The target was the RNase III domain of ribonuclease 3 from Acinetobacter baumannii: DPRLLSRIGYQFKQPELLQLALTHRSVSHKYNYERLEFLGDSLLGMIIANYLYHAYPHENEGRLTRMRATLVRQEALGKIATDLQLSRCLILSTGELKSGGHHRESILADTVEAIIGAIYLDSS

The starting design was a 71-residue minibinder: MSKEDLAKKIKELVEKYGGKDPEIVEAIFALIYVIYWITGRIKELEKLFEELLKDPEKGKKFVEKIIKRFR

Predicted starting complex, target first:
Amino acid sequence: DPRLLSRIGYQFKQPELLQLALTHRSVSHKYNYERLEFLGDSLLGMIIANYLYHAYPHENEGRLTRMRATLVRQEALGKIATDLQLSRCLILSTGELKSGGHHRESILADTVEAIIGAIYLDSS
Amino acid sequence: MSKEDLAKKIKELVEKYGGKDPEIVEAIFALIYVIYWITGRIKELEKLFEELLKDPEKGKKFVEKIIKRFR
């Protein structure tokens, strides 16, 4: 998995956090990326909101909300996942894999958020 | 350099290198900002953004390389 670490640009101290971020609920109902995704989604939202607040000081809240949604939407996160080649690294059940889960944009986007959460926990 | 200053530099980068696709370029720099923020590497990001703004050839190549990934 050293190629994934190089593409991410972050060296995990706790590799089990990365493994957890890559694990879809189809493999384990208890040990999967969903709690990391929850954390990562909040981090992404907060940091992007901070960026927009300072970059666009004259825009109203409604505009800032729409801009944030555009910057962190599933399509953008899915393209990040493709650049990281996450499809090959996802841990999915055989059934989920056969149904094409490793190419599903929602799973790929969720995984990017989970990786962000994992990086935060590992680096803090 | 404060996080305020980096936000303004992202806006400058988008104005300078956004071309026809300013939303895509903004999303790219914002996500880079997220990664550098959560890893505590804001000072490294300051240097990168300053280099891109100071050297137009380097900045253009950086944005072109990343836009290829987002097709």
């Amino acid at each position: 998995d050293p190629r994934l670490l190089s593409r991410i640009g972050y060296q995990f101290k706790q590799p089990e956090l990365l493994q957890l971020a890559l694990t879809h609920r189809s493999v384990s109902h208890k040990y999967n990326y969903e709690r990391l995704e929850f954390l990562g989604d909040s981090l992404l939202g907060m940091i992007i909101a901070n960026y927009l607040y300072h970059a666009y000081p004259h825009e109203n809240e409604g505009r800032l909300t729409r801009m944030r949604a555009t910057l962190v939407r599933q399509e953008a996160l899915g393209k990040i996942a493709t650049d990281l080649q996450l499809s090959r690294c996802l841990i999915l059940s055989t059934g989920e894999l056969k149904s094409g889960g490793h190419h599903r944009e929602s799973i790929l986007a969720d995984t990017v958020e989970a990786i962000i959460g994992a990086i935060y926990l590992d680096s803090s | 350099m404060s996080k305020e200053d980096l936000a303004k530099k992202i806006k400058e980068l988008v104005e300078k290198y956004g071309g026809k696709d300013p939303e895509i370029v903004e999303a790219i720099f914002a996500l880079i900002y997220v990664i550098y923020w959560i890893t505590g590497r804001i000072k490294e990001l300051e240097k990168l953004f300053e280099e891109l703004l100071k050297d137009p050839e380097k900045g253009k190549k950086f944005v072109e390389k990343i836009i290829k990934r987002f097709r």

The site was a largely helical, hydrophobic surface. The binder's second helix lay across target Leu44, Ile47, Ile48, Ile80, Ile116 and Ile119, while its first helix met Tyr51, His54, Ala55 and Tyr56. Its third and fourth helices reached the edges, at target Gly9 and Asp83 respectively. All structures and statements about binding here came from computation, not experiment. Each step was compared with the reference, the best design up to that point.

## Step 1: K11E+F70L

K11E+F70L gave a poorer predicted binder. Binder Lys11 had rested against target Ala55 and Tyr56, hydrogen-bonding to the Ala55 backbone, whereas glutamate only grazed this region. Leu70 kept target Lys79 but exchanged Ile80 for Asp83, and binder Ala7 lost target His54. Either mutation could have been responsible.

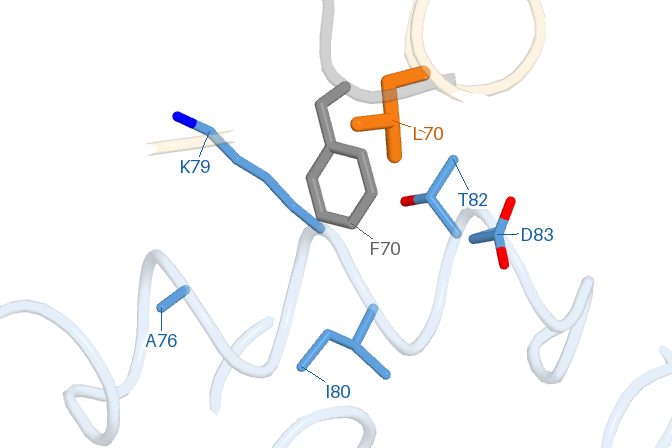
F70L beside target Lys79, Ile80 and Asp83, with the old side chain gray, the new one orange and target residues blue. These views use one predicted model apiece and draw its polar contacts as dashes; the discussion ignores those that don't recur across predictions.

## Step 2: E4F+E26D

With E4F+E26D, predicted affinity decreased sharply. Phe4 touched target His54 as glutamate had. Asp26 retained the hydrogen bonds to target Tyr51 and Tyr56 but no longer lay against Tyr51, and binder Trp37 lost target Met46. Glutamate's extra length may have mattered, although E4F was not tested separately.

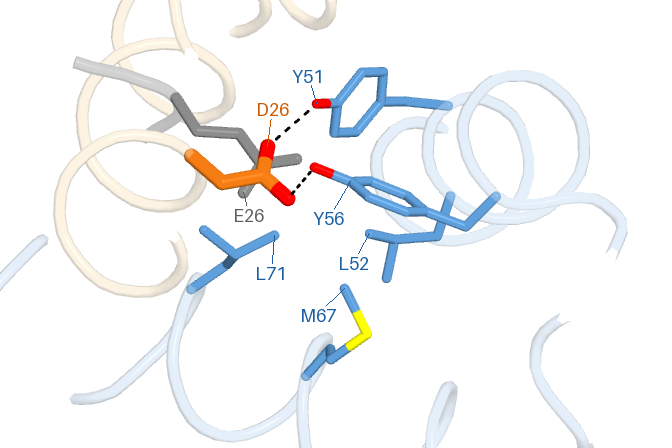
E26D with target Tyr51, Tyr56 and Leu71.

## Step 3: T39S

T39S made the modelled interaction stronger and entered the reference. Serine and threonine both contacted target Tyr10, so the contacts did not explain the gain. Removing a methyl group may have eased a tight fit.

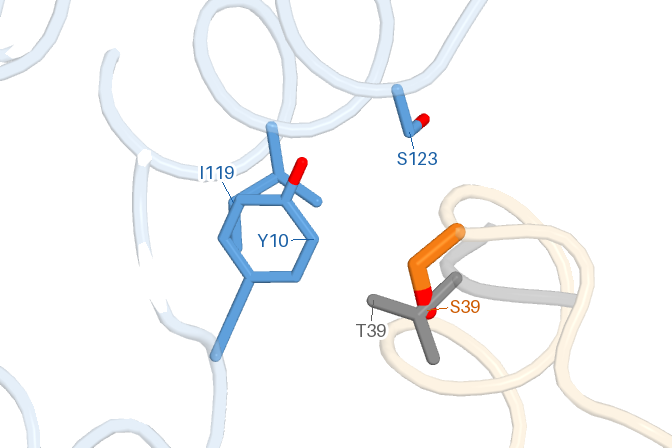
T39S near target Tyr10, Ile119 and Ser123.

## Step 4: K11W

Predicted affinity decreased with K11W. Tryptophan kept target Tyr56 but lost both the packing and the hydrogen bond at Ala55. A slender, flexible lysine probably fitted this helix end better than a rigid ring.

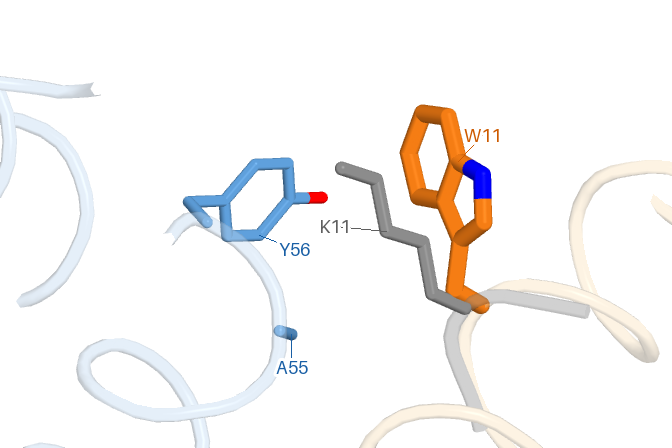
K11W beside target Ala55 and Tyr56.

## Step 5: E26I+S39F

E26I+S39F was a far poorer predicted binder and could not be placed reliably on the target. Isoleucine cannot reproduce the hydrogen bonds from binder Glu26 to target Tyr51 and Tyr56, and phenylalanine may have crowded target Tyr10. Both explanations remained conjecture.

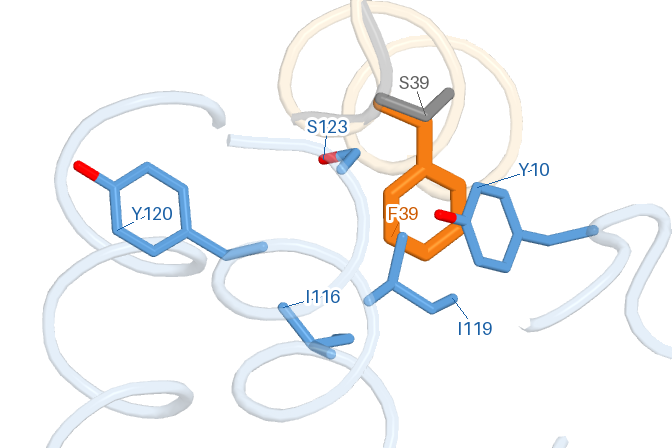
S39F, overlaid on the reference pose, among target Tyr10, Ile119, Tyr120 and Ser123.

## Step 6: V25L

V25L left predicted affinity essentially unchanged and was not retained. Neither side chain made lasting contact with the target.

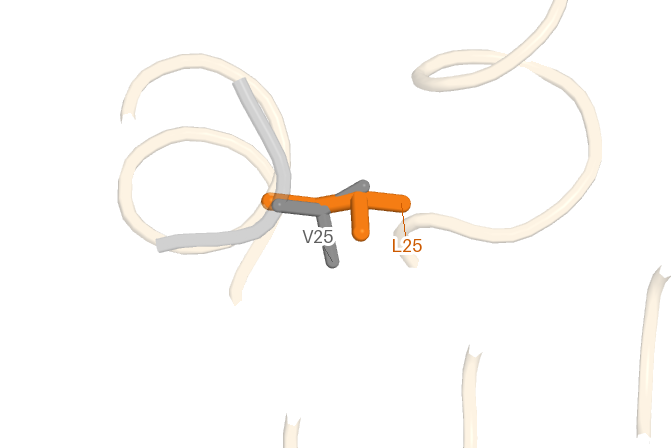
V25L, with no target residue near enough to draw.

## Step 7: Y33N+S39V

The modelled interaction became much weaker with Y33N+S39V, and the binding geometry was uncertain. Binder Tyr33 had covered target Ile47 and Tyr51 and hydrogen-bonded to Asn50, a span asparagine is probably too short to match. Valine also restored branching beside target Tyr10, so the cause could not be isolated.

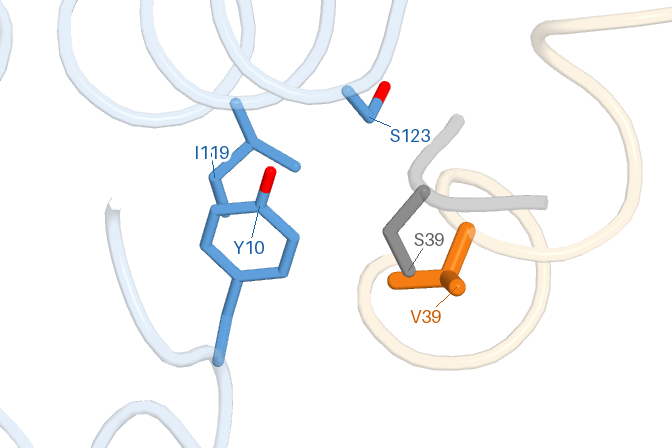
S39V near target Tyr10, Ile119 and Ser123.

## Step 8: R41V+R69K

R41V+R69K produced a large decrease in predicted affinity. Lys69 preserved the salt bridge to target Asp83, but Val41 could not replace arginine's hydrogen bond to the target Gly9 backbone. Binder Ala30 gained target Tyr51, while binder Ile38 lost Tyr120. The loss of Arg41 seemed the likelier cause, though it was not tested alone.

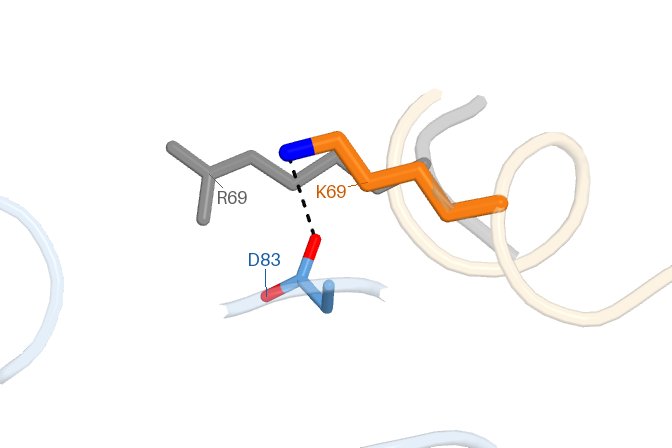
R69K facing target Asp83.

## Step 9: W37F

W37F was a poorer predicted binder. Tryptophan had spanned target Met46, Ile47 and Asn50, whereas phenylalanine reached only Ile47; binder Ile38 also lost target Tyr120. This patch apparently needed the breadth of the indole ring.

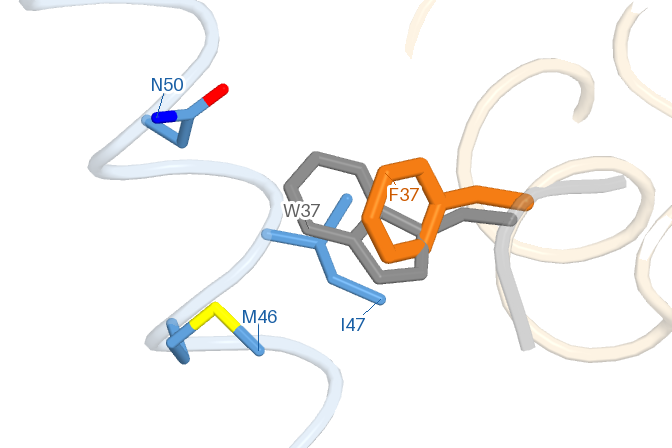
W37F against target Met46, Ile47 and Asn50.

## Step 10: L31F

L31F increased predicted affinity and was carried forward. Leucine had touched only target Ile80, while phenylalanine also reached Leu84, Val112 and Ile116. The ring seemingly filled a hydrophobic pocket that leucine had left partly empty, outweighing another loss of contact between binder Ile38 and target Tyr120.

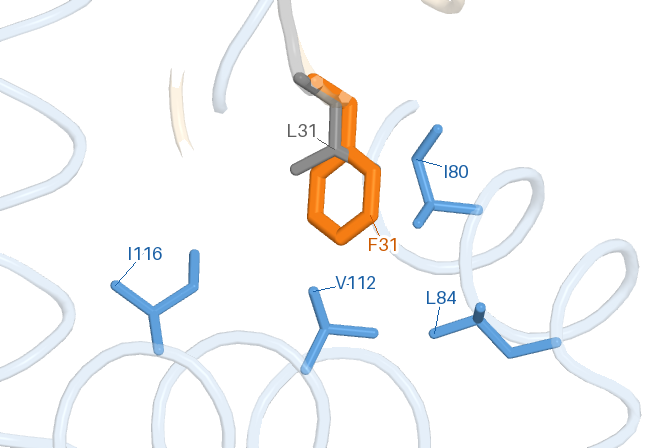
L31F among target Ile80, Leu84, Val112 and Ile116.

## Step 11: I10W+Y33S

I10W+Y33S greatly weakened the modelled interaction. Trp10 left target Tyr51 for Leu52, Ala55 and Leu71, and Ser33 kept Tyr51 but lost Ile47. Binder Glu26 lost its hydrogen bonds to both target tyrosines. New contacts, including a salt bridge from binder Glu23 to target Lys79, did not compensate. Together the mutations appeared to have shifted the binder on the surface.

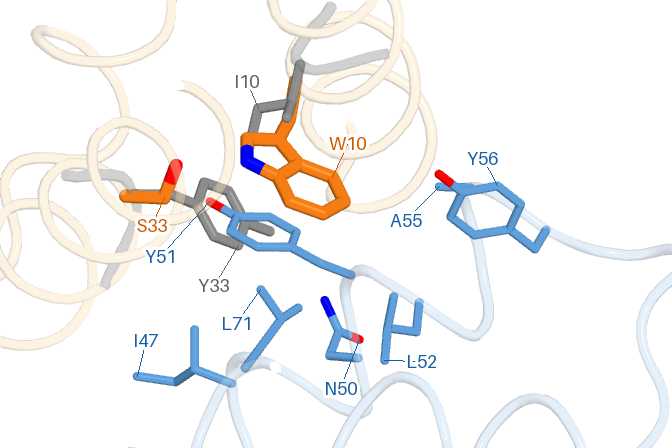
I10W and Y33S around target Ile47, Tyr51, Leu52, Ala55 and Leu71.

## Step 12: I66E

Predicted affinity hardly moved with I66E, and the reference stood. Isoleucine had only brushed target Asp83, and glutamate put a like charge nearby. Solvent may have screened the repulsion at this edge.

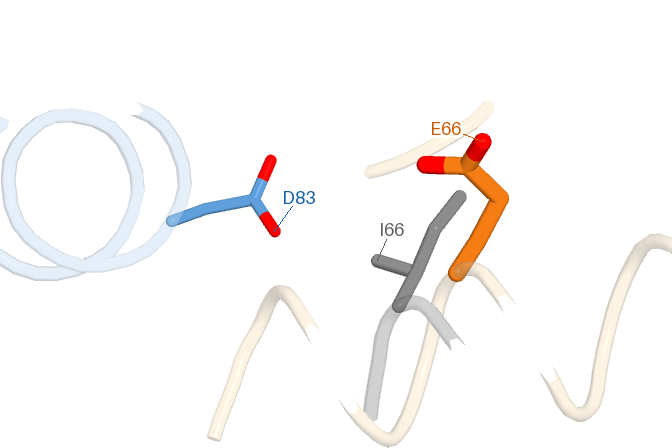
I66E near target Asp83.

## Step 13: V25L

Repeated on the reference containing Phe31, V25L again made no appreciable difference to predicted binding and was set aside. The position still had no persistent target contact.

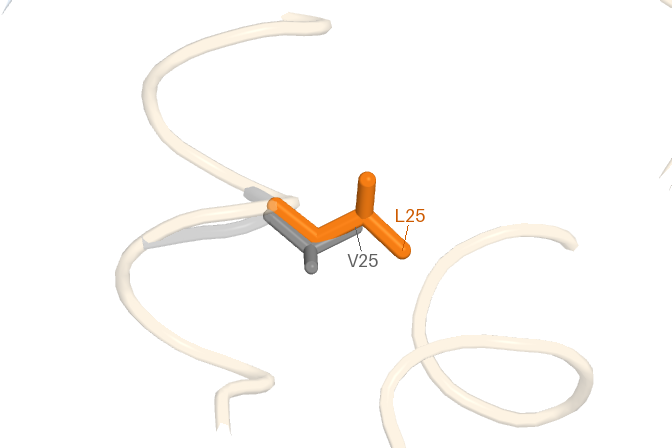
V25L, without any target residue in drawing range.

## Step 14: R69T

R69T gave a comparable predicted binder and was not adopted. Threonine replaced the salt bridge to target Asp83 with a hydrogen bond, while binder Phe31 lost target Leu84. A neutral polar partner therefore seemed sufficient for Asp83.

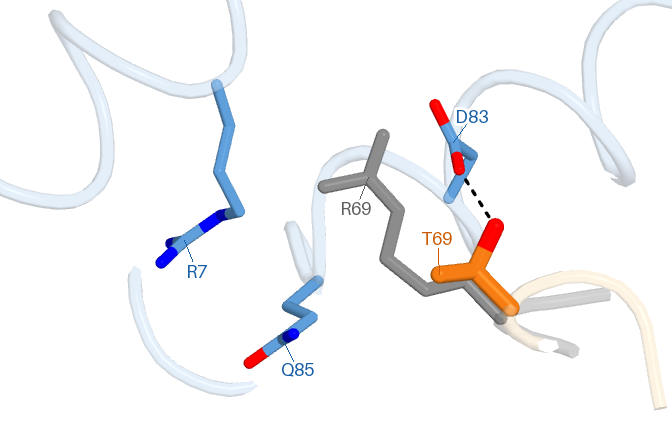
R69T with target Arg7, Asp83 and Gln85.

## Step 15: V34M

The modelled interaction weakened with V34M. Valine had nestled among target Leu44, Ile47, Ile48 and Ile116, and methionine lost Ile48 despite being longer. A compact, branched side chain probably matched this hollow better.

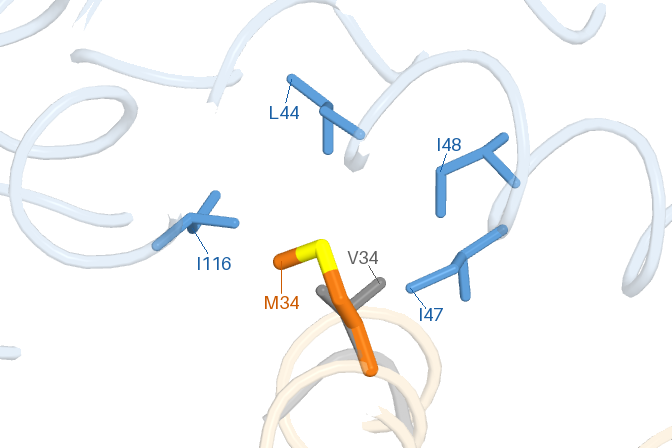
V34M among target Leu44, Ile47, Ile48 and Ile116.

## Step 16: F31I+S39T

Predicted affinity decreased with F31I+S39T. Ile31 kept target Ile80 but traded Leu84, Val112 and Ile116 for Ala76 and Leu77, while Thr39 touched target Ile119 as well as Tyr10. Binder Glu23 and Ile24 gained contacts, and binder Ile35, Trp37 and Phe70 lost some. The result agreed with steps 3 and 10, since both favorable residues had been removed.

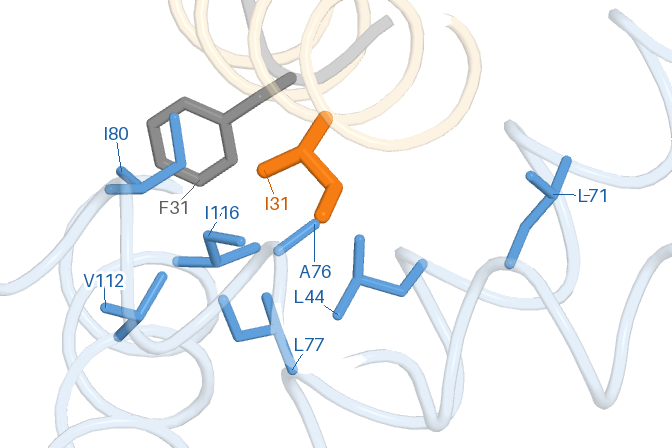
F31I with target Ala76, Leu77, Ile80, Val112 and Ile116.

## Step 17: I10L+F29L

I10L+F29L was a better predicted binder and became the reference. Leu10 met target Tyr51 as isoleucine had, position 29 stayed out of steady contact, and binder Ala7 lost target His54. These contacts offered no explanation; a subtle change in the binder's own packing was one possibility.

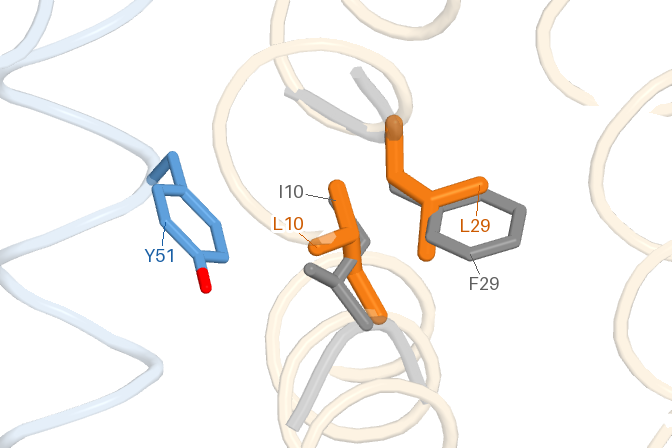
I10L and F29L with target Tyr51.

## Step 18: D5R+L6S+I38A

D5R+L6S+I38A increased predicted affinity, and all three mutations were kept. Positions 5 and 6 had no stable target contact before or after. Ala38 gave up packing against target Ile116 and Ile119 but preserved the backbone hydrogen bond to Ser123. Binder Val34 regained target Leu44, and binder Lys11 lost its hydrogen bond to target Ala55. A smaller residue may have let the second helix settle, but no mutation could be credited individually.

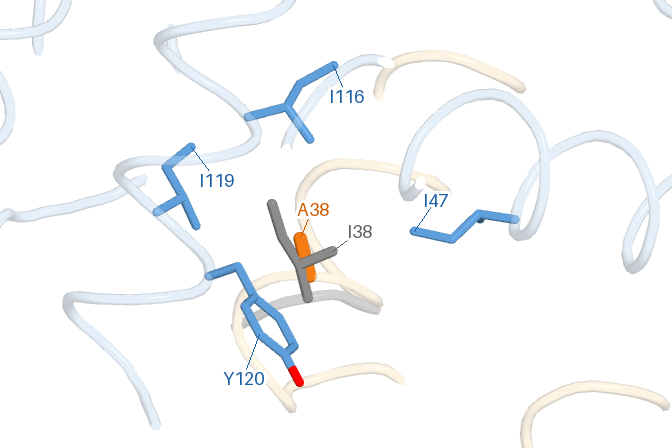
I38A near target Ile116, Ile119 and Tyr120.

## Step 19: K11I+E26V

With K11I+E26V the modelled interaction became weaker. Ile11 maintained contact with target Ala55 and Tyr56, but Val26 lost the hydrogen bonds to Tyr51 and Tyr56 and only skimmed Tyr51 and Leu71. Binder Tyr33 also lost its hydrogen bond to target Asn50. These polar losses pointed to E26V without proving it responsible.

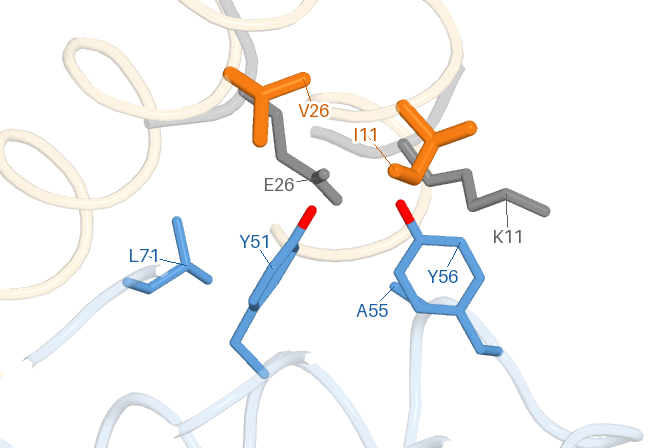
K11I and E26V around target Tyr51, Ala55, Tyr56 and Leu71.

## The final design and the target's preferences

The best design came from step 18 and carried D5R+L6S+I10L+F29L+L31F+I38A+T39S. It was a far better predicted binder than the starting design, with a confidently modelled interface.

Its sequence was: MSKERSAKKLKELVEKYGGKDPEIVEAILAFIYVIYWASGRIKELEKLFEELLKDPEKGKKFVEKIIKRFR

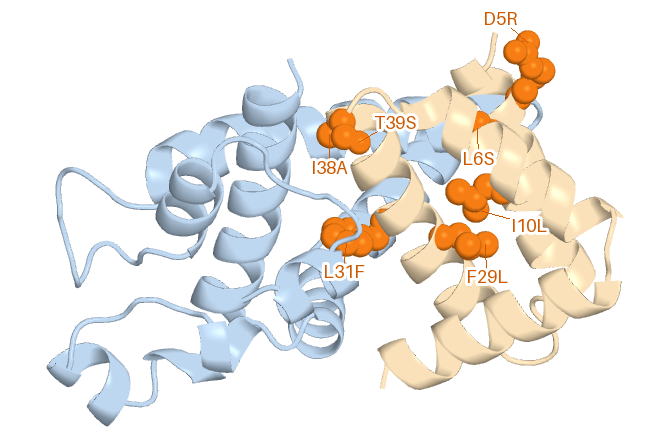
The final complex, with the target pale blue, the binder pale orange and side chains differing from the start shown as orange spheres.

The predictions favored a second helix with hydrophobic side chains sized to each part of the target. Binder position 31 was best served by phenylalanine in the pocket of Ile80, Leu84, Val112 and Ile116, position 34 by compact valine among Leu44, Ile47 and Ile48, and position 37 by tryptophan across Met46, Ile47 and Asn50. At the end of this helix, serine at 39 suited target Tyr10, and alanine at 38 was at least compatible with the best predicted binding.

Around target Tyr51 and Tyr56, the favored binder arrangement combined Leu10, Lys11, a hydrogen-bonding Glu26 and an aromatic Tyr33, while Arg41 reached the target Gly9 backbone. Evidence for these came mostly from combined mutations and was less certain. Binder positions 25, 66 and 69 tolerated the single substitutions tried.

The predictions argued against smaller side chains at binder positions 31, 33 and 37, methionine at 34, tryptophan at 11, anything larger than serine at 39, and replacing Glu26 or Arg41. Overall, they favored filling the hydrophobic pockets without crowding them, while keeping the hydrogen bonds to the target's Tyr51 and Tyr56.